# Antibody substitutions at the surface of a clostridial sulfurtransferase

The binder, an antibody Fv, covered two helices and the neighboring strands and loops of its target, pyridinium-3,5-biscarboxylic acid mononucleotide sulfurtransferase from Clostridia. This surface mixed charged side chains with hydrophobic ones.

Target sequence, possibly a single domain: MVEKAEQFLMDLGFRQLRVRHHDEIARIEVAPEDRAKFFDLELMDKVGKEFKSIGFKYVTLDIIGYRTGSMNEVLSEKEKTI

Starting binder: VH: QVQLVQSGAEVKKPGASVKVSCKASGYTFTTQLMNWMRQAPGQGLEWMGWIVLLLGKPTYADKFQGRVTFTLDTSISTAYMELSRLRSDDTAVYYCARPGWTPSGEYNSYWGQGTLVTVSS VL: DVVMTQSPLSLPVTLGQPASISCRSSQSVLAFNGKNFLHWYLQKPGQSPQLLIYLASNRASGVPDRFSGSGSGTDFTLKISRVEAEDVGVYYCMQIFHIPPTFGQGTKLEIK

This is the structural model for those sequences.
Amino acid sequence: MVEKAEQFLMDLGFRQLRVRHHDEIARIEVAPEDRAKFFDLELMDKVGKEFKSIGFKYVTLDIIGYRTGSMNEVLSEKEKTI
Amino acid sequence: QVQLVQSGAEVKKPGASVKVSCKASGYTFTTQLMNWMRQAPGQGLEWMGWIVLLLGKPTYADKFQGRVTFTLDTSISTAYMELSRLRSDDTAVYYCARPGWTPSGEYNSYWGQGTLVTVSS
Amino acid sequence: DVVMTQSPLSLPVTLGQPASISCRSSQSVLAFNGKNFLHWYLQKPGQSPQLLIYLASNRASGVPDRFSGSGSGTDFTLKISRVEAEDVGVYYCMQIFHIPPTFGQGTKLEIK
């Protein structure tokens, strides 16, 4: 279920993404800059329809999104000394 | 059987435009991406862009921005690529390609047969 | 653009012997969901490319189990455990994480 849901989002052009499975709930995490794409109601409806056909009963978007922290390791060491 | 069938080879002069069609058959036009690639004679593959079939929303590689247009006619399950202001170095085989899940639940990538566009004076 | 570097560019192999192709990206293609956005394609002579491996390590449908993919982040390997005559062609890695998606230069596999 999760793999098919993530692949559907990848087919829509999303790359930095994760779908979490909580019982019957799908929680969609995307990069923070991609969250705005879900303000398109047509996109929401089509994602919701596809996720339900995969087997989820409830489809949700994580409003915080997900971020990679790996690029900041060098910067965080420098920031700590400030 | 899933198939992508492209329009036939074209010979163009520099400065002209070409429009390549890519017709899907064997299942319903889906929500997946349609990619466009090209391959110059004896060279490797180059991505030109994609169009999100669900939304009709294209993304173009910067190299082609301003010269290429992707469109759809969903009523006939056909995608189009138009490249304008052709140059001799646009001579290539142009491919459409659709990755994604098959009706049988397997993952694959389906490519058209290629369309040779020759740009010569 | 993310540069994809394949090695070797020419790979003569004896039938029945293993083959290995390396692909390195100039930037990581690992998403936070743990997936590597890297595919392997084979283009047989006179044909369109065909998908062999998707997301670094998964065989596409119909691909024999003698093909395997491995690696993460920036370094990836395609292995063929026993080369057969039908494996002749040009192998490409492709990253699809960064825009624009980019291909390696290709590795021409030949039977010697």

HC and LC mark the binder's heavy and light chains, each numbered sequentially rather than by an antibody scheme. All structures and binding changes described here were predicted by computation, not observed experimentally.

At the start, the heavy chain lay against target Gln7, Asp11, Leu12, Arg15, Glu42 and Lys46. The light chain met target Glu6, Met10, Arg15 through Arg18, Tyr66 and Thr68. Each variant was compared with the parent sequence, meaning the best design up to that point.

## 1. LC p.Asn33Glu

LC p.Asn33Glu, in CDR-L1, ranked lower and was dropped. The asparagine had hydrogen-bonded to target Glu6 and rested against target Arg18. A carboxylate cannot donate that bond and might repel Glu6, but the variant could not be placed reliably, so this explanation remained tentative.

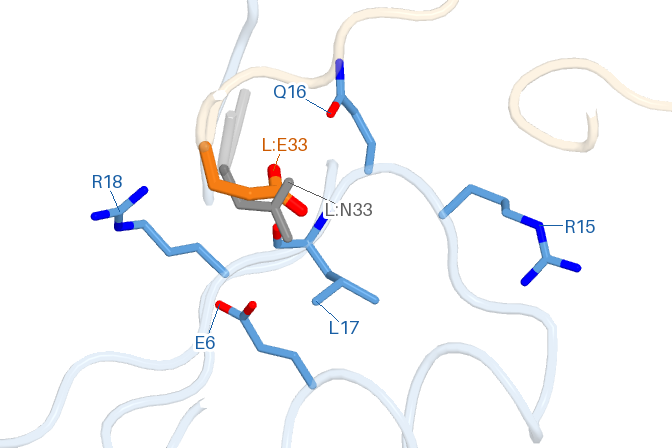
LC p.Asn33Glu is overlaid on the parent's pose, with the old side chain gray, the new one orange, and target Glu6 and Arg15 through Arg18 blue. In every panel, a dashed line is a polar contact in that particular model; the description keeps to bonds found in a majority of the models.

## 2. HC p.Gln32Gly

HC p.Gln32Gly, in CDR-H1, was predicted to strengthen binding greatly and entered the parent sequence. Glutamine had packed against target Asp11, which glycine only grazed, while neighboring HC Leu33 gained contact with target Gly13. Removing the side chain may have let the loop settle closer to the end of the target helix.

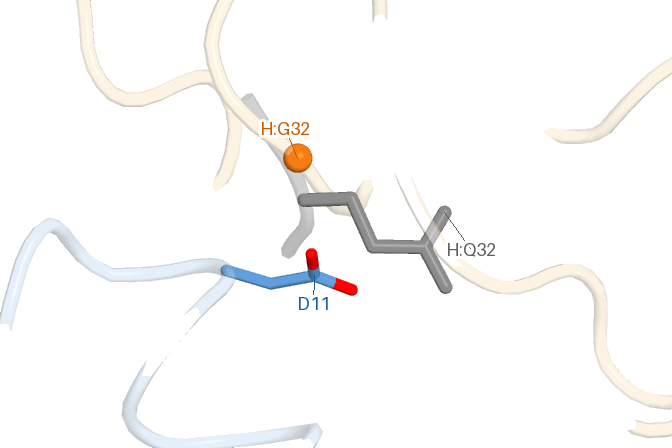
HC p.Gln32Gly is shown beside target Asp11.

## 3. HC p.Pro103Ser

HC p.Pro103Ser, in CDR-H3, was predicted to be neutral and was not kept. Neither residue made a consistent target contact, which may explain why exchanging a rigid ring for a small polar group mattered little.

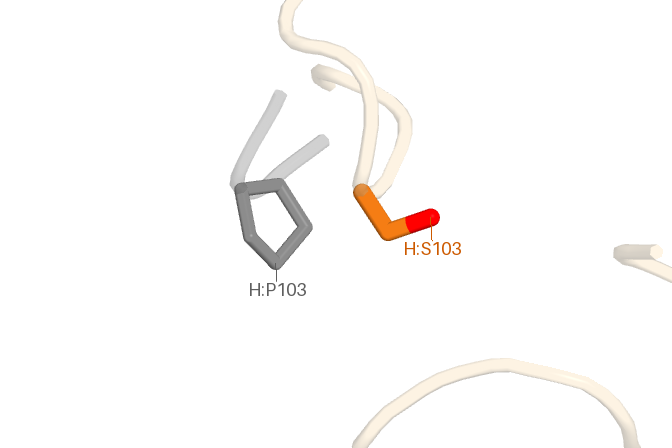
HC p.Pro103Ser is shown with no target residue near enough to draw.

## 4. HC p.Gly32Lys and LC p.Phe37Gln

Together, HC p.Gly32Lys and LC p.Phe37Gln ranked far lower and were discarded. In the parent, HC Gly32 sat at the edge of target Asp11, and LC Phe37 of CDR-L1 lay against target Met10 and Arg15. Lysine may have crowded the first site while glutamine gave up aromatic packing at the second. The modelled arrangement was uncertain, however, and the two effects could not be separated.

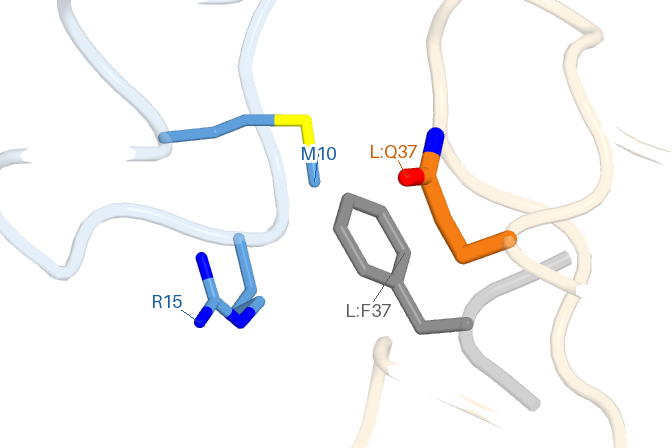
LC p.Phe37Gln is shown with target Met10 and Arg15.

## 5. HC p.Leu33Glu

The calculation strongly disfavored HC p.Leu33Glu in CDR-H1, so leucine stayed. It had nestled against target Asp11, Leu12 and Gly13, whereas glutamate formed a hydrogen bond to the Gly13 backbone and a salt bridge with target Arg15. Elsewhere, LC Phe32 gained a backbone hydrogen bond to target Arg18, but HC Leu54 lost its bond to target Lys46 and HC Leu55 lost contact with target Glu42. The new polar bonds probably did not repay the lost packing and the cost of stripping water from a charge.

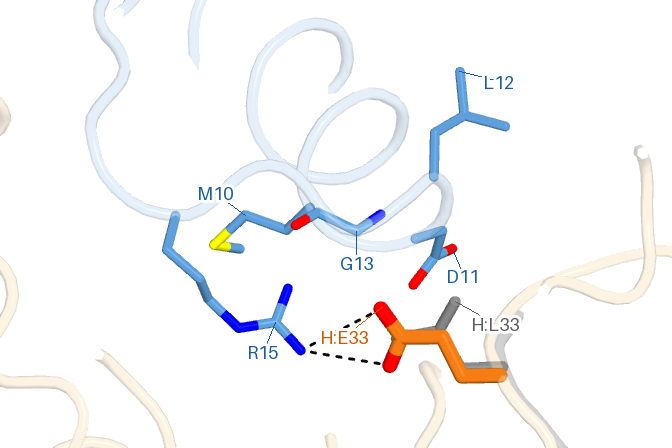
HC p.Leu33Glu is shown among target Met10, Asp11, Leu12, Gly13 and Arg15.

## 6. HC p.Pro99Ala

HC p.Pro99Ala, in CDR-H3, ranked higher and was carried forward. Proline had made no lasting contact, and alanine merely brushed target Asp11. Further along the loop, HC Trp101 gained packing and a backbone hydrogen bond with Asp11, and HC Pro103 gained a backbone hydrogen bond to target Lys4. Proline restricts backbone geometry, so replacing it plausibly let the loop fit the helix better.

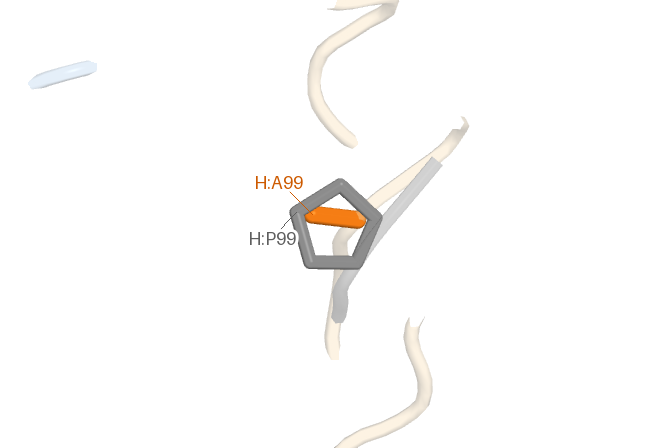
HC p.Pro99Ala is shown without target residues, none being close enough.

## 7. HC p.Pro103Ser

On the updated parent sequence, HC p.Pro103Ser again ranked about level and was left out. This position now hydrogen-bonded to target Lys4, but through the backbone, and serine preserved the bond.

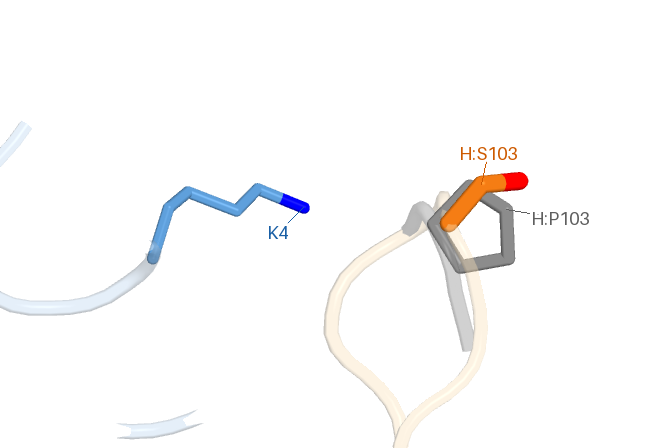
HC p.Pro103Ser is shown beside target Lys4.

## 8. LC p.Phe97Leu

The calculation was indifferent to LC p.Phe97Leu in CDR-L3, and the parent sequence stood. Both side chains packed against target Arg15 and Gln16, suggesting that this contact did not require an aromatic ring.

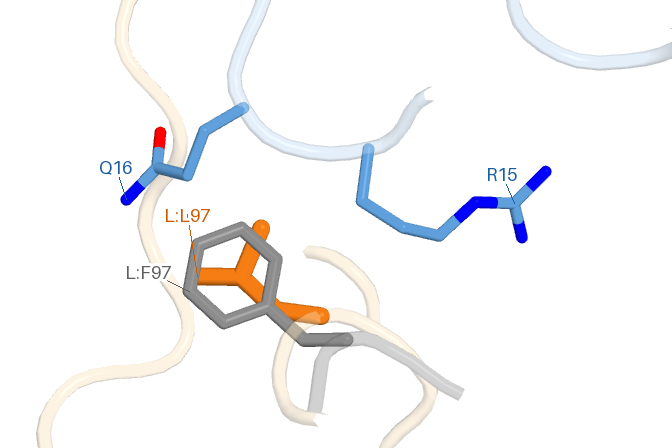
LC p.Phe97Leu is shown with target Arg15 and Gln16.

## 9. LC p.Phe37Leu

LC p.Phe37Leu was predicted to weaken binding and was rejected. Leucine kept the contact with target Met10 but not with target Arg15, whose flat, charged end can pair well with an aromatic ring. HC Trp101 also lost contact with Met10, and LC Phe32 and Asn33 lost backbone hydrogen bonds to target Gln16 and Leu17, respectively. The ring thus seemed to support its neighbors as well.

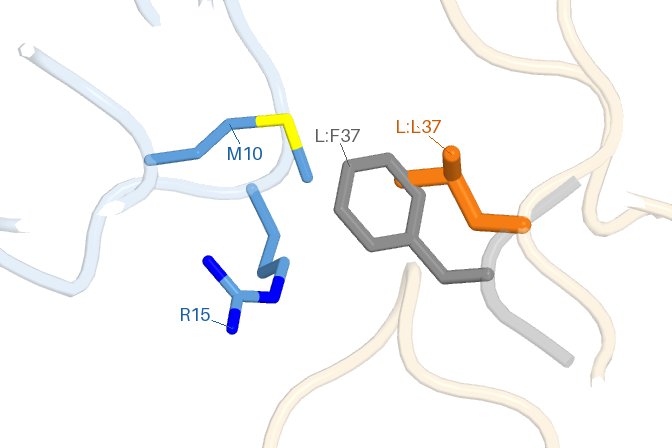
LC p.Phe37Leu is shown next to target Met10 and Arg15.

## 10. HC p.Ala99Phe and LC p.Phe97Leu

The pair HC p.Ala99Phe and LC p.Phe97Leu was predicted to be beneficial, and both joined the parent sequence. HC Phe99, like alanine, only skimmed target Asp11. LC Leu97 kept the packing against target Arg15 and Gln16 and gained a backbone hydrogen bond to Arg15 as LC Ile96 lost one. LC Ile99 also came to rest against Arg15.

The leucine alone had been neutral, which pointed to HC Phe99 or to the combination. Phenylalanine was never tested alone, and its slight contact did not explain the gain.

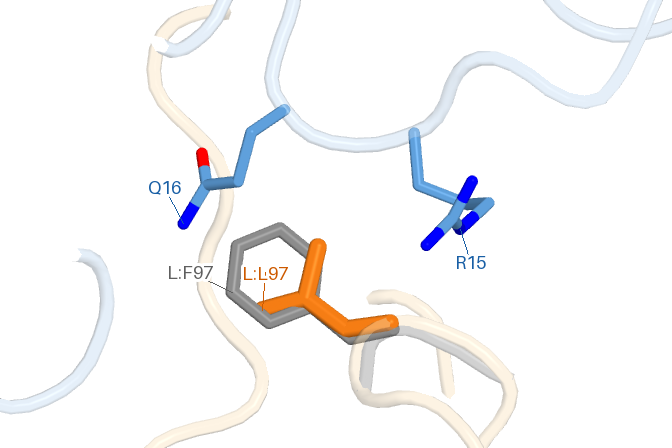
LC p.Phe97Leu is shown with target Arg15 and Gln16, the old binder overlaid on the new pose.

## 11. HC p.Gly105Leu and LC p.Phe32Trp

Combining HC p.Gly105Leu in CDR-H3 with LC p.Phe32Trp in CDR-L1 was disfavored by the calculation, and neither was retained. Glycine had scarcely reached target Gln7, while leucine leaned on target Lys4. Tryptophan added hydrogen bonds to target Gln16 and Arg18 and still packed against target Gln16, Ala31 and Tyr66, but no longer against target Leu17 or Thr68. Either a poorer fit of the larger ring or the loss of a flexible glycine could have been responsible.

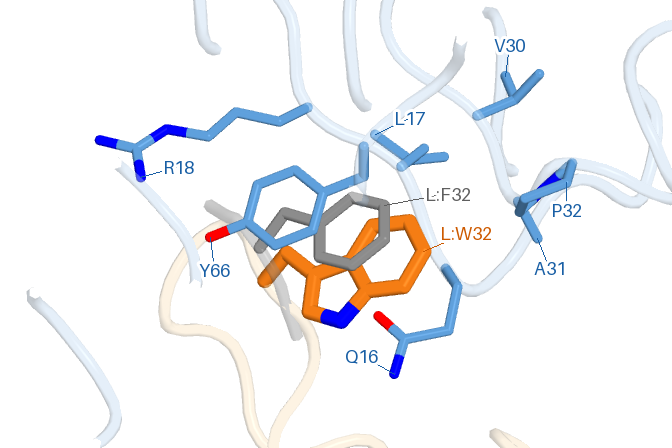
LC p.Phe32Trp is shown among target residues including Gln16, Leu17, Arg18, Ala31 and Tyr66.

## 12. HC p.Gly32Leu

HC p.Gly32Leu was predicted to be strongly deleterious, so glycine remained. Leucine made no more than glycine's glancing contact with target Asp11. The backbone hydrogen bond to target Arg15 shifted from LC Leu97 back to LC Ile96, and LC Ile99 lost its packing there. These changes hardly explained so large a drop, but the results with glutamine and, less directly, lysine also suggested a need for glycine's small size or backbone freedom.

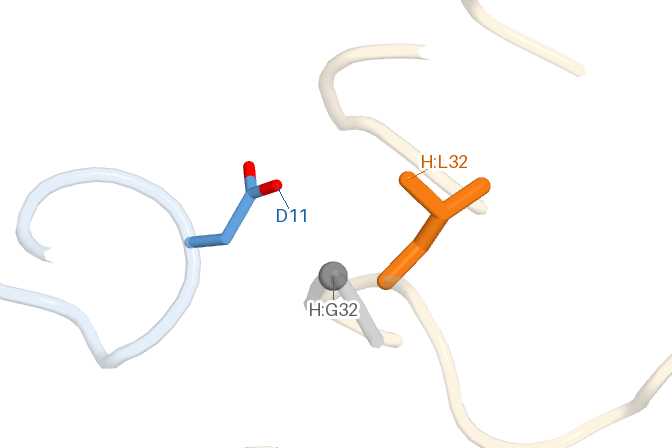
HC p.Gly32Leu is shown near target Asp11.

## 13. HC p.Pro103Tyr

HC p.Pro103Tyr left the ranking essentially unchanged and was not adopted. The backbone hydrogen bond to target Lys4 survived with a bulky aromatic residue, just as it had with serine.

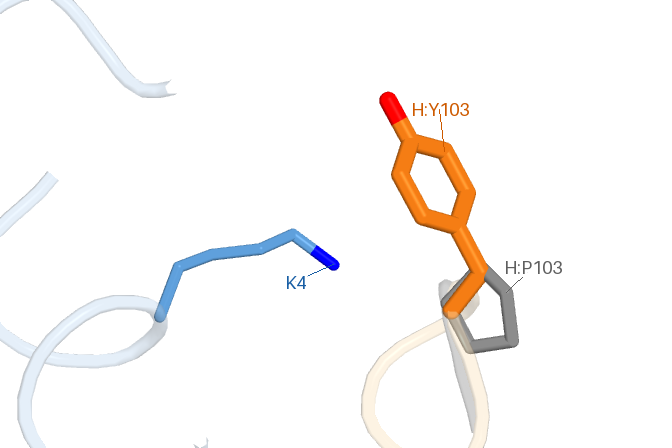
HC p.Pro103Tyr is shown with target Lys4.

## 14. HC p.Leu33Phe

HC p.Leu33Phe ranked lower and was set aside. Leucine had touched target Asp11 and Gly13, whereas phenylalanine kept only Asp11, and HC Leu55 lost contact with target Leu12. Hydrophobicity alone was apparently insufficient, with branched leucine fitting this spot better than a flat ring.

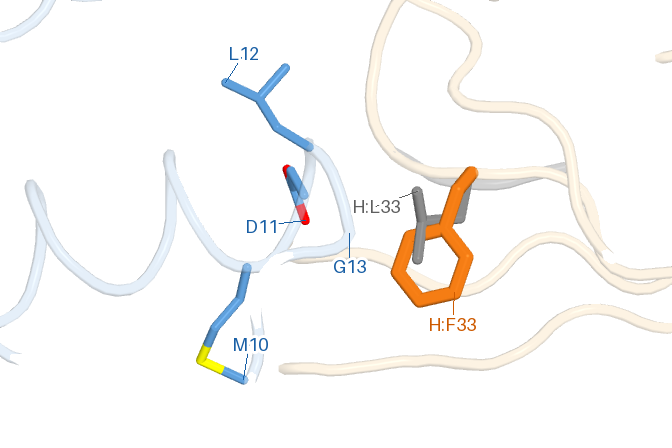
HC p.Leu33Phe is shown against target Met10 through Gly13.

## 15. HC p.Ser104Asp

HC p.Ser104Asp, in CDR-H3, was predicted to be neutral and was not kept. Neither residue engaged the target consistently, so the added charge probably stayed in solvent.

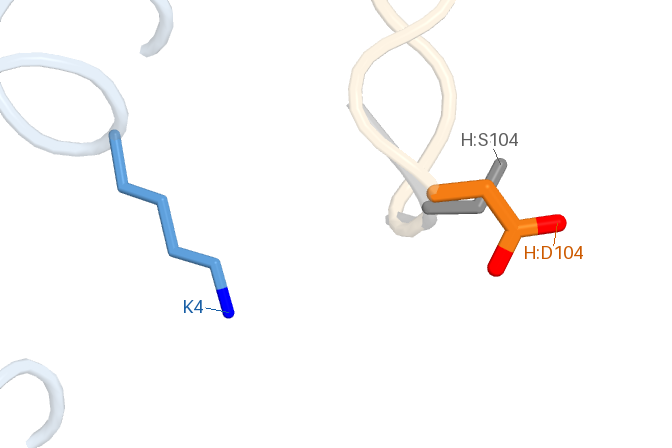
HC p.Ser104Asp is shown near target Lys4.

## The final design and what the target wants

Variant 10 was the best overall, ranking far higher than the start with a confidently predicted interface. Its net substitutions were HC p.Gln32Gly, HC p.Pro99Phe and LC p.Phe97Leu.

Final binder: VH: QVQLVQSGAEVKKPGASVKVSCKASGYTFTTGLMNWMRQAPGQGLEWMGWIVLLLGKPTYADKFQGRVTFTLDTSISTAYMELSRLRSDDTAVYYCARFGWTPSGEYNSYWGQGTLVTVSS VL: DVVMTQSPLSLPVTLGQPASISCRSSQSVLAFNGKNFLHWYLQKPGQSPQLLIYLASNRASGVPDRFSGSGSGTDFTLKISRVEAEDVGVYYCMQILHIPPTFGQGTKLEIK

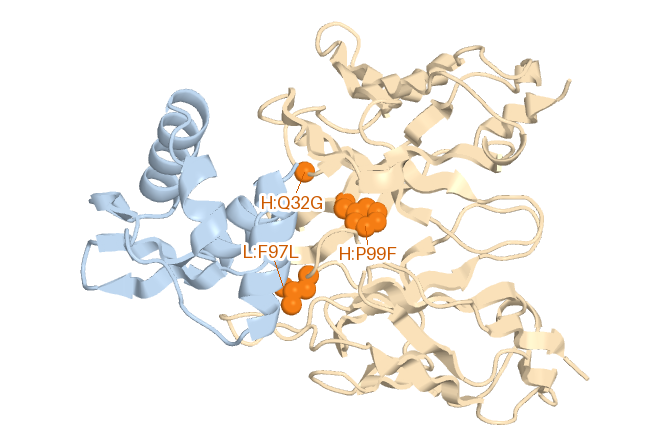
The final complex is shown with the target pale blue, the binder pale orange and the side chains that differ from the start as orange spheres.

The predictions favored hydrophobic packing over the target's helices. HC Leu33 and Trp101 together covered target Gln7, Met10, Asp11 and Gly13, while HC Val52, Leu54 and Leu55 gathered around target Leu12. Target Arg15 was surrounded by HC Trp50 and LC Phe37, Leu97 and Ile99, and LC Phe32 and Asn33 held the adjoining stretch. Salt bridges, never varied, linked HC Lys57 to target Asp40 and LC Lys35 to target Glu3.

Among the residues tried, the calculation preferred glycine at HC 32, leucine at HC 33, a replacement for proline at HC 99, an aromatic ring at LC 37 and, tentatively, a neutral hydrogen-bond donor at LC 33. LC 97 accepted either leucine or phenylalanine, and HC 103 and 104 tolerated change. The predictions argued against side chains at HC 32, glutamate at position 33 of either chain, a ring at HC 33, and enlarging LC 32 and HC 105 together. Variants that gained polar bonds while giving up existing packing ranked lower.